# Side-chain swaps in a minibinder against an AB hydrolase-1 domain

The target was an AB hydrolase-1 domain-containing protein from Gammaproteobacteria.

Target sequence: MTQSTSLVWLPGLLCDGTLFEDINQMMPSWVEPQCPTLASMPSMEQLAQKVLQDAPQEFVLGGLSMGGILAFEVYRQAPDRVKGLVLMDTNAADEKPEVTQKRDALVSRALSGEFESITPDTLMPVLIHPSRLQDKALTERIEGMAINVGLEAFEAHAKALATRPDARPLLADIQVPTLVITGKQDLLCPIDNHLEMARHINDVALHVIPDCGHLSSMEAPEKVGQIISNWLELNRAKF

Starting binder sequence: MIYPRFDFEGAEIYFYKRSVGGRYFEELYIRDPDTGRRLLLSSEITKEEYKNLTEEDFWELYRRLRR

Here is the predicted structure of the unmutated complex.
């Protein structure tokens, strides 16, 4: 029998496995990370079913932003398969109408031919720490990732986000070791979202990363990767 | 470590500050032996913040967590 542990990463809206490339280089040798391409499905329930169809029998589950929201639904559907949980820059609550209205407007602009400008012109200032806005290597990587994900996925996943269930009642039921990470300056999922998760989850470590925005795995990969690697080592016996 | 342990509301609470490799951290650890609950909150801070930490800073952090 193998002694390796699968780690399934779930990316955020307009993100793919690029989001986790840098931190994956820092994972312990016994951890096998993977990041599925999220199907263009308009509900978290359907997305989670597809993730579970394609995932190993048992795994540590991680997600950033929309990926964290999706991780809650995966855990709800199959808690016995999820051996540990990593929640990054995310939110356990259902979506507020104001947020849905703003995202619907972005989808409308994308459908009208403005898709490629959405990330660089509108999202970048709220995706990363202000000090990184002139870091071309980082911003081009984020922009290129969004273009590669594409409009069909953007539209479907926006609908999945808008209709997602409130996962806050689930928090107290989480029975596995849980790691929560957030950038201190995350404007999309503020630190209070993560304090709420830490308040209710039974076995939790919350790390707040200084000088870091919403895309913590790309903005601070060395700090984030070390935190995740240490947490994996500390909990190995439970996986 | 300024305040290594308190027993409060049936839980063991540890307030400490830590430095490693020129980096500085403010940490709150809560353990409830009756329920098995474990919580770590860790925030990286500046050297100046580290030097100026007080017990009241940790109680304010604890109260925010419980809000």

All structures and binding effects described here were computed rather than measured, so however plausible, they remain predictions.

## The fourth strand and the side chains around it

The glycine 36 to threonine mutant was dropped, as it was predicted to bind far worse than the starting design. Binder Gly36, early in the fourth strand, had only grazed target Asn202, yet with threonine there the binder could not be placed reliably. So slight a contact did not explain the loss; the backbone may need a shape that glycine adopts more easily.

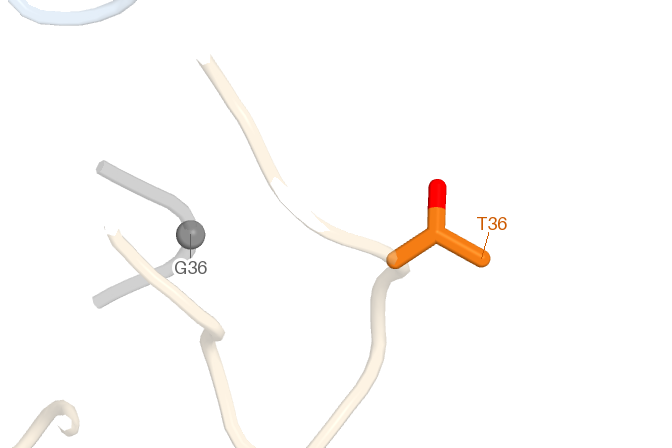
Glycine 36 to threonine, with the old side chain gray and the new one orange; target residues, blue in the close-ups, are too distant to appear here. Throughout, dashed lines are the polar contacts of just the one model drawn; the text follows the consensus of the predictions, so the two can differ.

The binder carrying glycine 36 to threonine together with leucine 65 to glutamine fell far short of the incumbent, still the starting design, in predicted binding. Binder Leu65, in the second helix, had made a backbone hydrogen bond to target Arg199. No dependable complex emerged, but the threonine had done that alone, so the glutamine's effect could not be read.

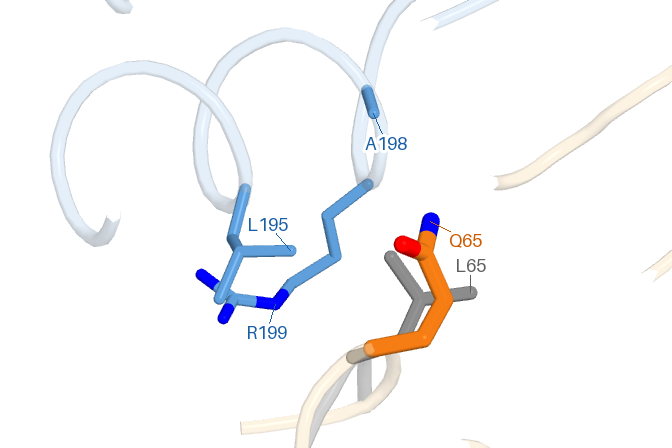
Leucine 65 to glutamine, beside target Leu195, Ala198 and Arg199.

Swapping arginine 23 to aspartate, arginine 37 to serine, arginine 38 to serine and arginine 66 to glutamate greatly reduced predicted affinity. Binder Arg37 had hydrogen-bonded to the backbone of target Ala198 and Arg199, and binder Arg38 had formed a salt bridge with target Asp203. Serine has neither the reach nor the charge for those roles. That may be why the binding mode became uncertain, although the two charge reversals could also have contributed.

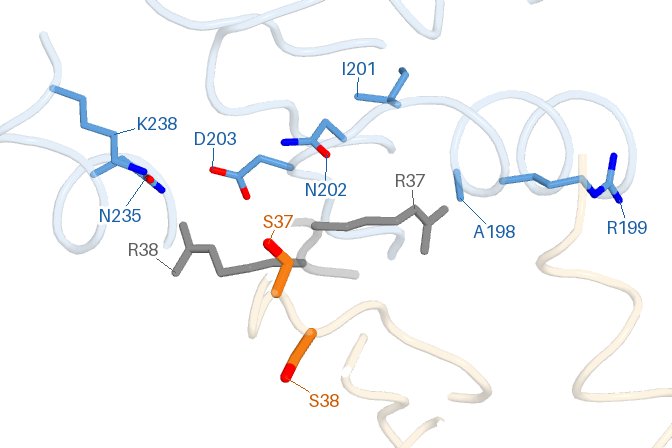
Arginines 37 and 38 to serine, near target Ala198, Arg199, Asn202 and Asp203.

## The third strand and the second helix

The mutant with arginine 23 to glutamate and arginine 66 to methionine was discarded, with far worse predicted binding. Binder Arg23, on the third strand, had rested against target Lys223, while binder Arg66 had just brushed target Arg199. An acid might seem a natural partner for lysine, but no convincing complex formed, and the two swaps could not be separated here.

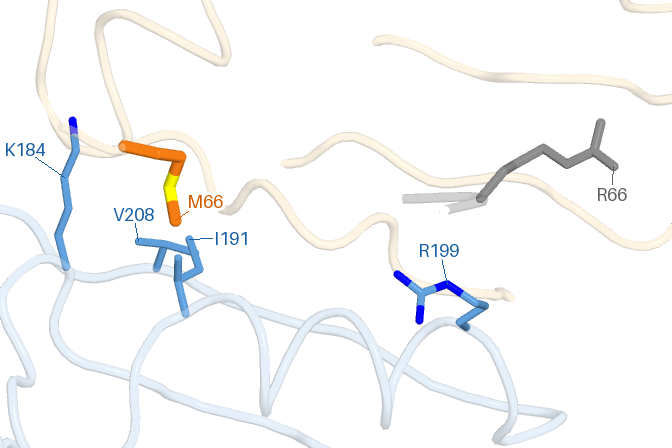
Arginine 66 to methionine, with target Lys184, Ile191, Arg199 and Val208.

With glutamate 26 to glutamine, the binder outperformed the incumbent in predicted binding, and the swap was carried forward. Neither residue at this third-strand position kept a steady contact with the target. Elsewhere, binder Arg38 now packed against its salt-bridge partner, target Asp203. Removing a negative charge while keeping the side chain's size may have helped indirectly, but the contacts offered no firm explanation.

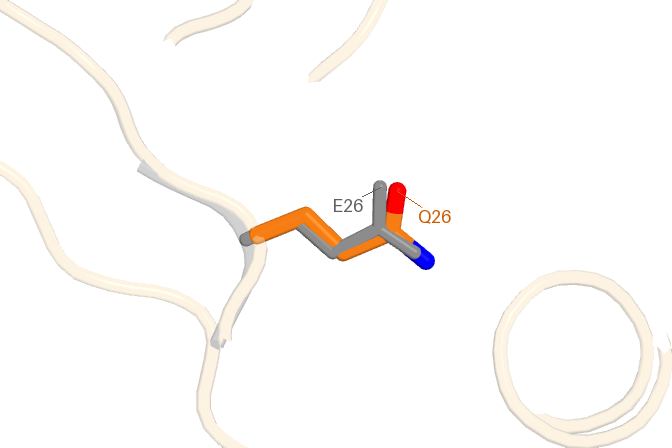
Glutamate 26 to glutamine, with no target residue near enough to draw.

## The middle of the paired strands

The leucine 40 to glutamate swap sharply lowered computed affinity. Binder Leu40 had paired with a target strand through backbone hydrogen bonds to Val204 and Leu206, and had lain against target Ala205. Glutamate kept all of these. Binder Arg38 lost its packing on target Asp203, while binder Leu65 gained contact with target Leu195. Plausibly, a charged group was a poor cover for the nonpolar alanine even with the pairing intact.

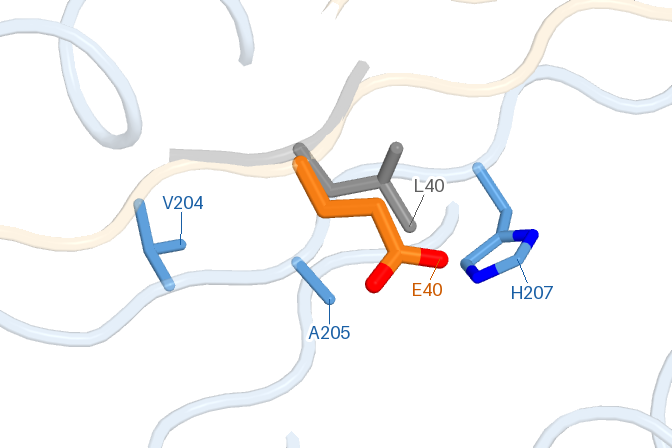
Leucine 40 to glutamate, opposite target Val204, Ala205 and His207.

The leucine 41 to tryptophan mutant was set aside, since it was expected to bind far worse. Binder Leu41 had nestled against target Leu206, and with tryptophan the binder had no trustworthy placement. Both side chains are hydrophobic, which suggested that the large, rigid ring did not fit the available space.

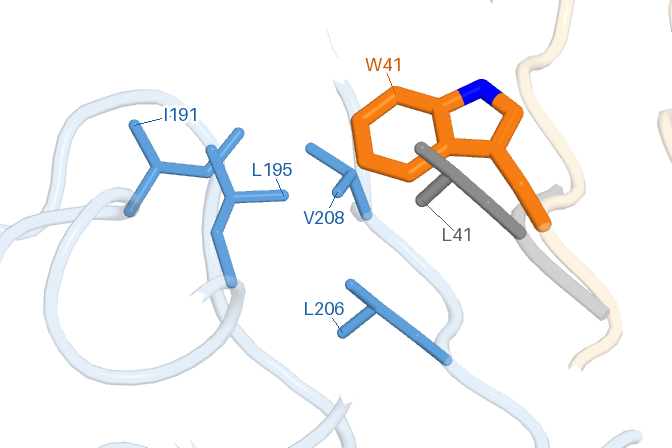
Leucine 41 to tryptophan, among target Ile191, Leu195, Leu206 and Val208.

A binder combining arginine 38 to asparagine, leucine 41 to tryptophan, arginine 64 to lysine and leucine 65 to glutamine trailed the incumbent badly in modelled binding. Binder Arg38 and Arg64 had formed salt bridges with target Asp203 and Asp192, respectively; asparagine gave up the charge, whereas lysine kept it. The complex was unresolved, as with the tryptophan alone, so the other swaps could not be judged.

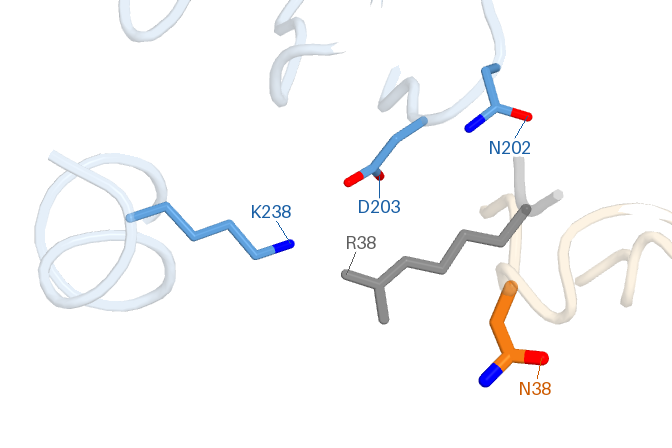
Arginine 38 to asparagine, near target Asn202, Asp203 and Lys238.

Changing leucine 41 to glutamate cut predicted affinity severely. The contact with target Leu206 gave way to an uncertain docking, probably because burying a carboxylate against a hydrophobic surface is costly. Together with the tryptophan result, this suggested that the position needed both nonpolar character and moderate size.

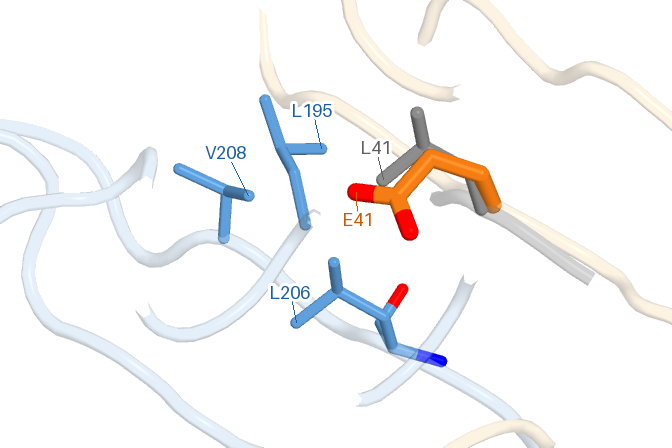
Leucine 41 to glutamate, facing target Leu195, Leu206 and Val208.

The serine 42 to threonine mutant was dropped for far weaker predicted binding. Like binder Ser42, threonine made backbone hydrogen bonds with target Leu206 and Val208 and leaned on target His207. In the second helix, binder Arg64 lost its backbone hydrogen bond to target Arg199, and binder Leu65 gained packing on target Leu195. The added methyl group may have shifted the binder's seating, though these small changes hardly accounted for so large a loss.

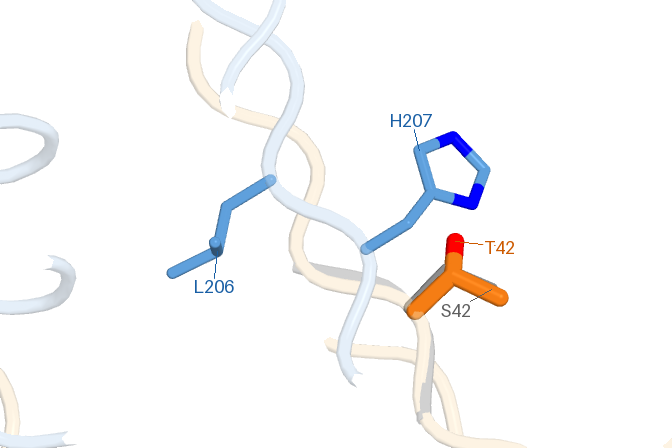
Serine 42 to threonine, alongside target Leu206 and His207.

Carrying leucine 40 to alanine, the binder greatly underperformed the incumbent in computed binding. Alanine preserved the backbone bonds to target Val204 and Leu206 and still touched target Ala205. Since a small nonpolar residue and a charged one had both fared poorly with the same partners, leucine's hydrophobic bulk seemed to matter, either for covering the target or for supporting the binder's strand.

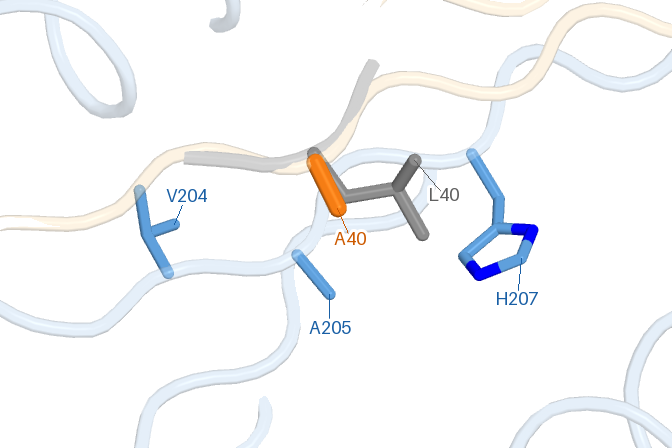
Leucine 40 to alanine, opposite target Val204, Ala205 and His207.

## Around the target helix bearing Arg199

The swaps arginine 37 to glutamine, leucine 39 to proline, glutamate 49 to histidine and arginine 67 to lysine together caused a large fall in predicted affinity. Binder Arg37 had hydrogen-bonded to the backbone of target Ala198, Arg199 and Ile201, and binder Leu39 had sat against target Ala198 and Val204. The other two positions had made little or no contact. Proline lacks a backbone amide hydrogen and tends to disrupt strands, making it a plausible but unproven reason that no credible complex remained.

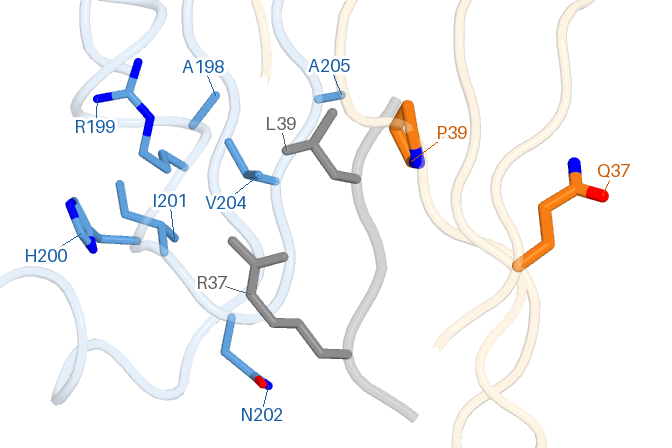
Arginine 37 to glutamine and leucine 39 to proline, near target Ala198, Arg199, Ile201, Asn202 and Val204.

The mutant with threonine 46 to serine and arginine 66 to methionine was a keeper: it was predicted to bind better and became the incumbent. Binder position 46, in a loop, had no lasting target contact before or after, and Met66 only skimmed target Arg199, as the arginine had. Binder Leu65 gained packing on target Leu195, while binder Arg38 lost its packing on target Asp203.

Removing a positive charge near target Arg199 may have eased repulsion, but neither swap was tested alone. The methionine's acceptance here also pointed to arginine 23 to glutamate as the likelier problem in the earlier pair.

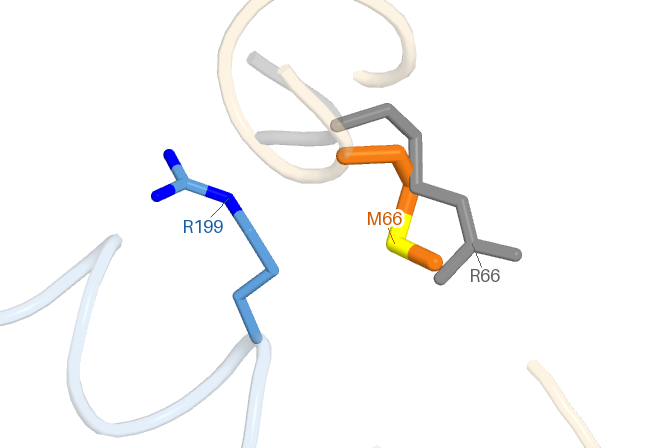
Arginine 66 to methionine, next to target Arg199.

The binder bearing arginine 23 to asparagine, leucine 39 to glutamate, glutamate 49 to leucine and arginine 67 to serine lagged far behind the incumbent in predicted binding. Binder Arg23 had touched target Lys223 despite their like charges, and binder Leu39 had covered target Ala198 and Val204. The mutant found no reliable fit. An acid on that nonpolar patch was a reasonable suspect, although the effect belonged to the whole set.

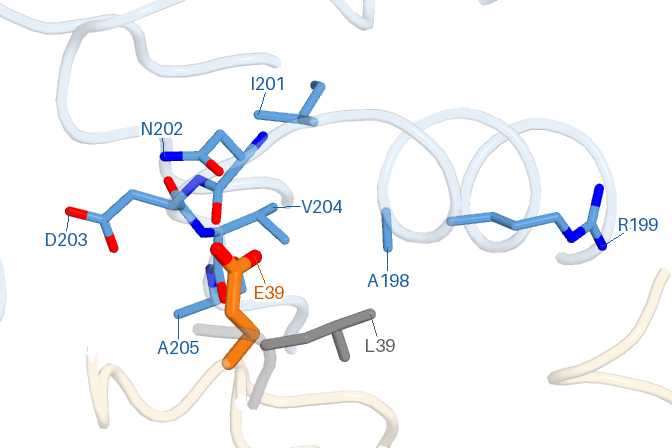
Leucine 39 to glutamate, with surrounding target residues including Ala198 and Val204.

The leucine 65 to arginine swap strongly reduced expected affinity. Binder Leu65 had packed against target Leu195 and made a backbone hydrogen bond to target Arg199, and with arginine the complex was poorly defined. The swap probably spoiled a hydrophobic contact while bringing a positive charge toward the target's own arginine.

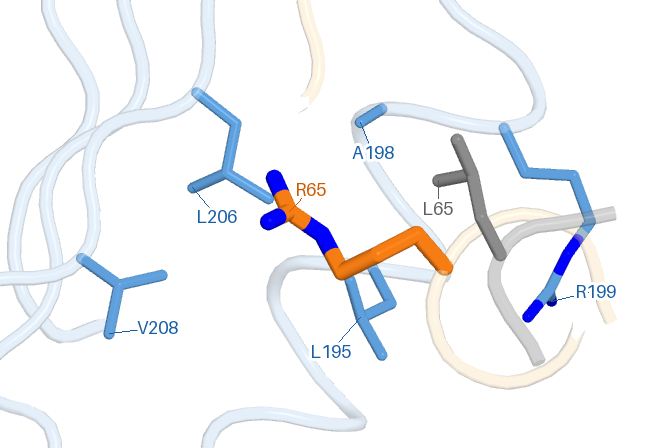
Leucine 65 to arginine, near target Leu195, Ala198, Arg199 and Leu206.

## The scaffold behind the interface

The mutant with tyrosine 3 to isoleucine, proline 4 to lysine, aspartate 32 to asparagine and glutamate 55 to valine was kept as the new incumbent, with better predicted binding. None of these positions held a steady target contact before or after. Binder Arg37 regained a hydrogen bond to the backbone of target Ile201, and binder Glu44 added packing against target Lys223. Replacing a proline in the first strand may have steadied the sheet, or the more positive net charge may have helped, but no single swap could be credited.

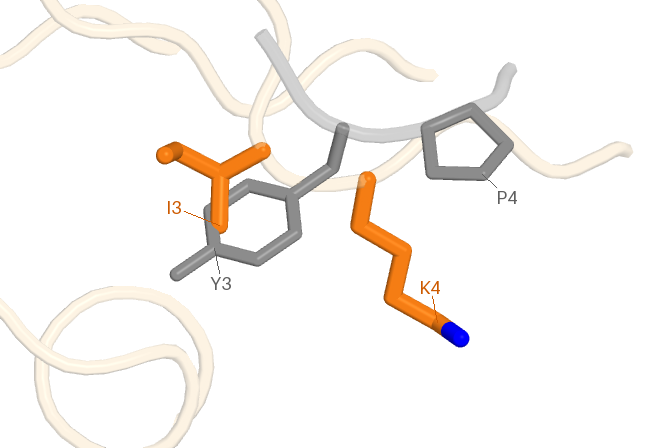
Tyrosine 3 to isoleucine and proline 4 to lysine, with no target residue within drawing range.

## Along the fourth strand toward target Lys223

With glycine 36 to isoleucine, leucine 40 to phenylalanine, glutamate 44 to aspartate and glutamate 49 to aspartate, the binder fell far below the incumbent in modelled binding. Binder Glu44 had paired its backbone with target Val208, packed against target Pro210 and Lys223, and formed a salt bridge with that lysine, which the shorter aspartate might struggle to reach. No clear binding mode survived. Positions 36 and 40 had each been sensitive alone, so several causes were possible.

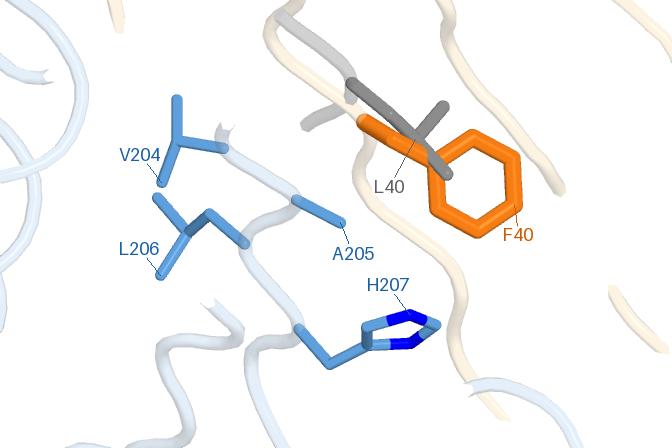
Leucine 40 to phenylalanine, across from target Val204, Ala205, Leu206 and His207.

Swapping glutamate 44 to proline and arginine 64 to alanine greatly weakened predicted affinity. Binder Pro44 lay against target Val208 and Pro210 but lacked the backbone hydrogen bond and the salt bridge to target Lys223. Binder Ala64 kept the backbone bond to target Arg199 but lost the salt bridge to target Asp192 and the packing on target Leu195. Renewed packing of binder Arg38 on target Asp203 apparently could not offset these losses, whose separate costs stayed unknown.

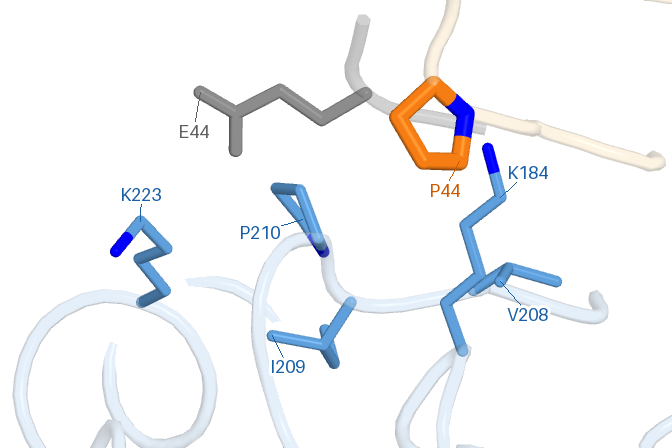
Glutamate 44 to proline, near target Val208, Pro210 and Lys223.

## The whole interface

The best design carried glutamate 26 to glutamine, threonine 46 to serine, arginine 66 to methionine, tyrosine 3 to isoleucine, proline 4 to lysine, aspartate 32 to asparagine and glutamate 55 to valine. It was predicted to bind far better than the start, and its interface was modelled with confidence.

Final binder sequence: MIIKRFDFEGAEIYFYKRSVGGRYFQELYIRNPDTGRRLLLSSEISKEEYKNLTVEDFWELYRRLMR

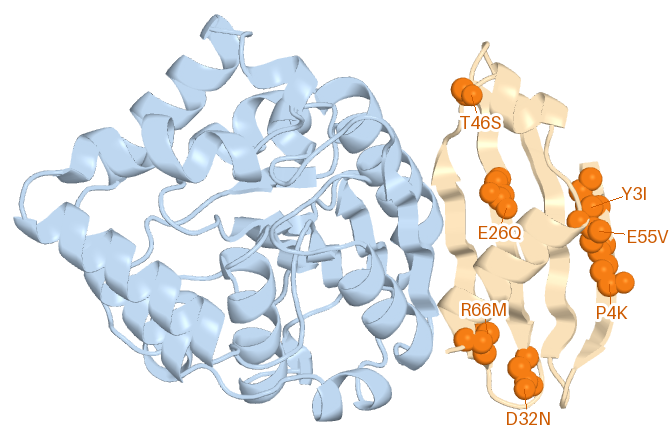
The final complex, with the target pale blue, the binder pale orange and the side chains that differ from the start as orange spheres.

The predictions favored a binder strand paired with the target from Asn202 to Val208, through backbone hydrogen bonds at binder positions 38, 40, 42 and 44. Pairing alone was not enough. Single swaps supported medium-sized hydrophobic side chains at binder Leu40 and Leu41, serine over threonine at 42, glycine over threonine at 36, and a nonpolar Leu65 against target Leu195.

On the weaker evidence of combined swaps, they also favored keeping binder Leu39 on its nonpolar patch, Arg37 reaching the target backbone, and Arg23 beside target Lys223. The same held for the long charged side chains of binder Arg38, Glu44 and Arg64, which met target Asp203, Lys223 and Asp192, respectively.

The changes to avoid were charges on the hydrophobic contacts, a much smaller residue at binder position 40 or a much larger one at 41, and probably proline in the pairing strand. Every predicted gain left the central residues in place and came from positions with little or no direct target contact.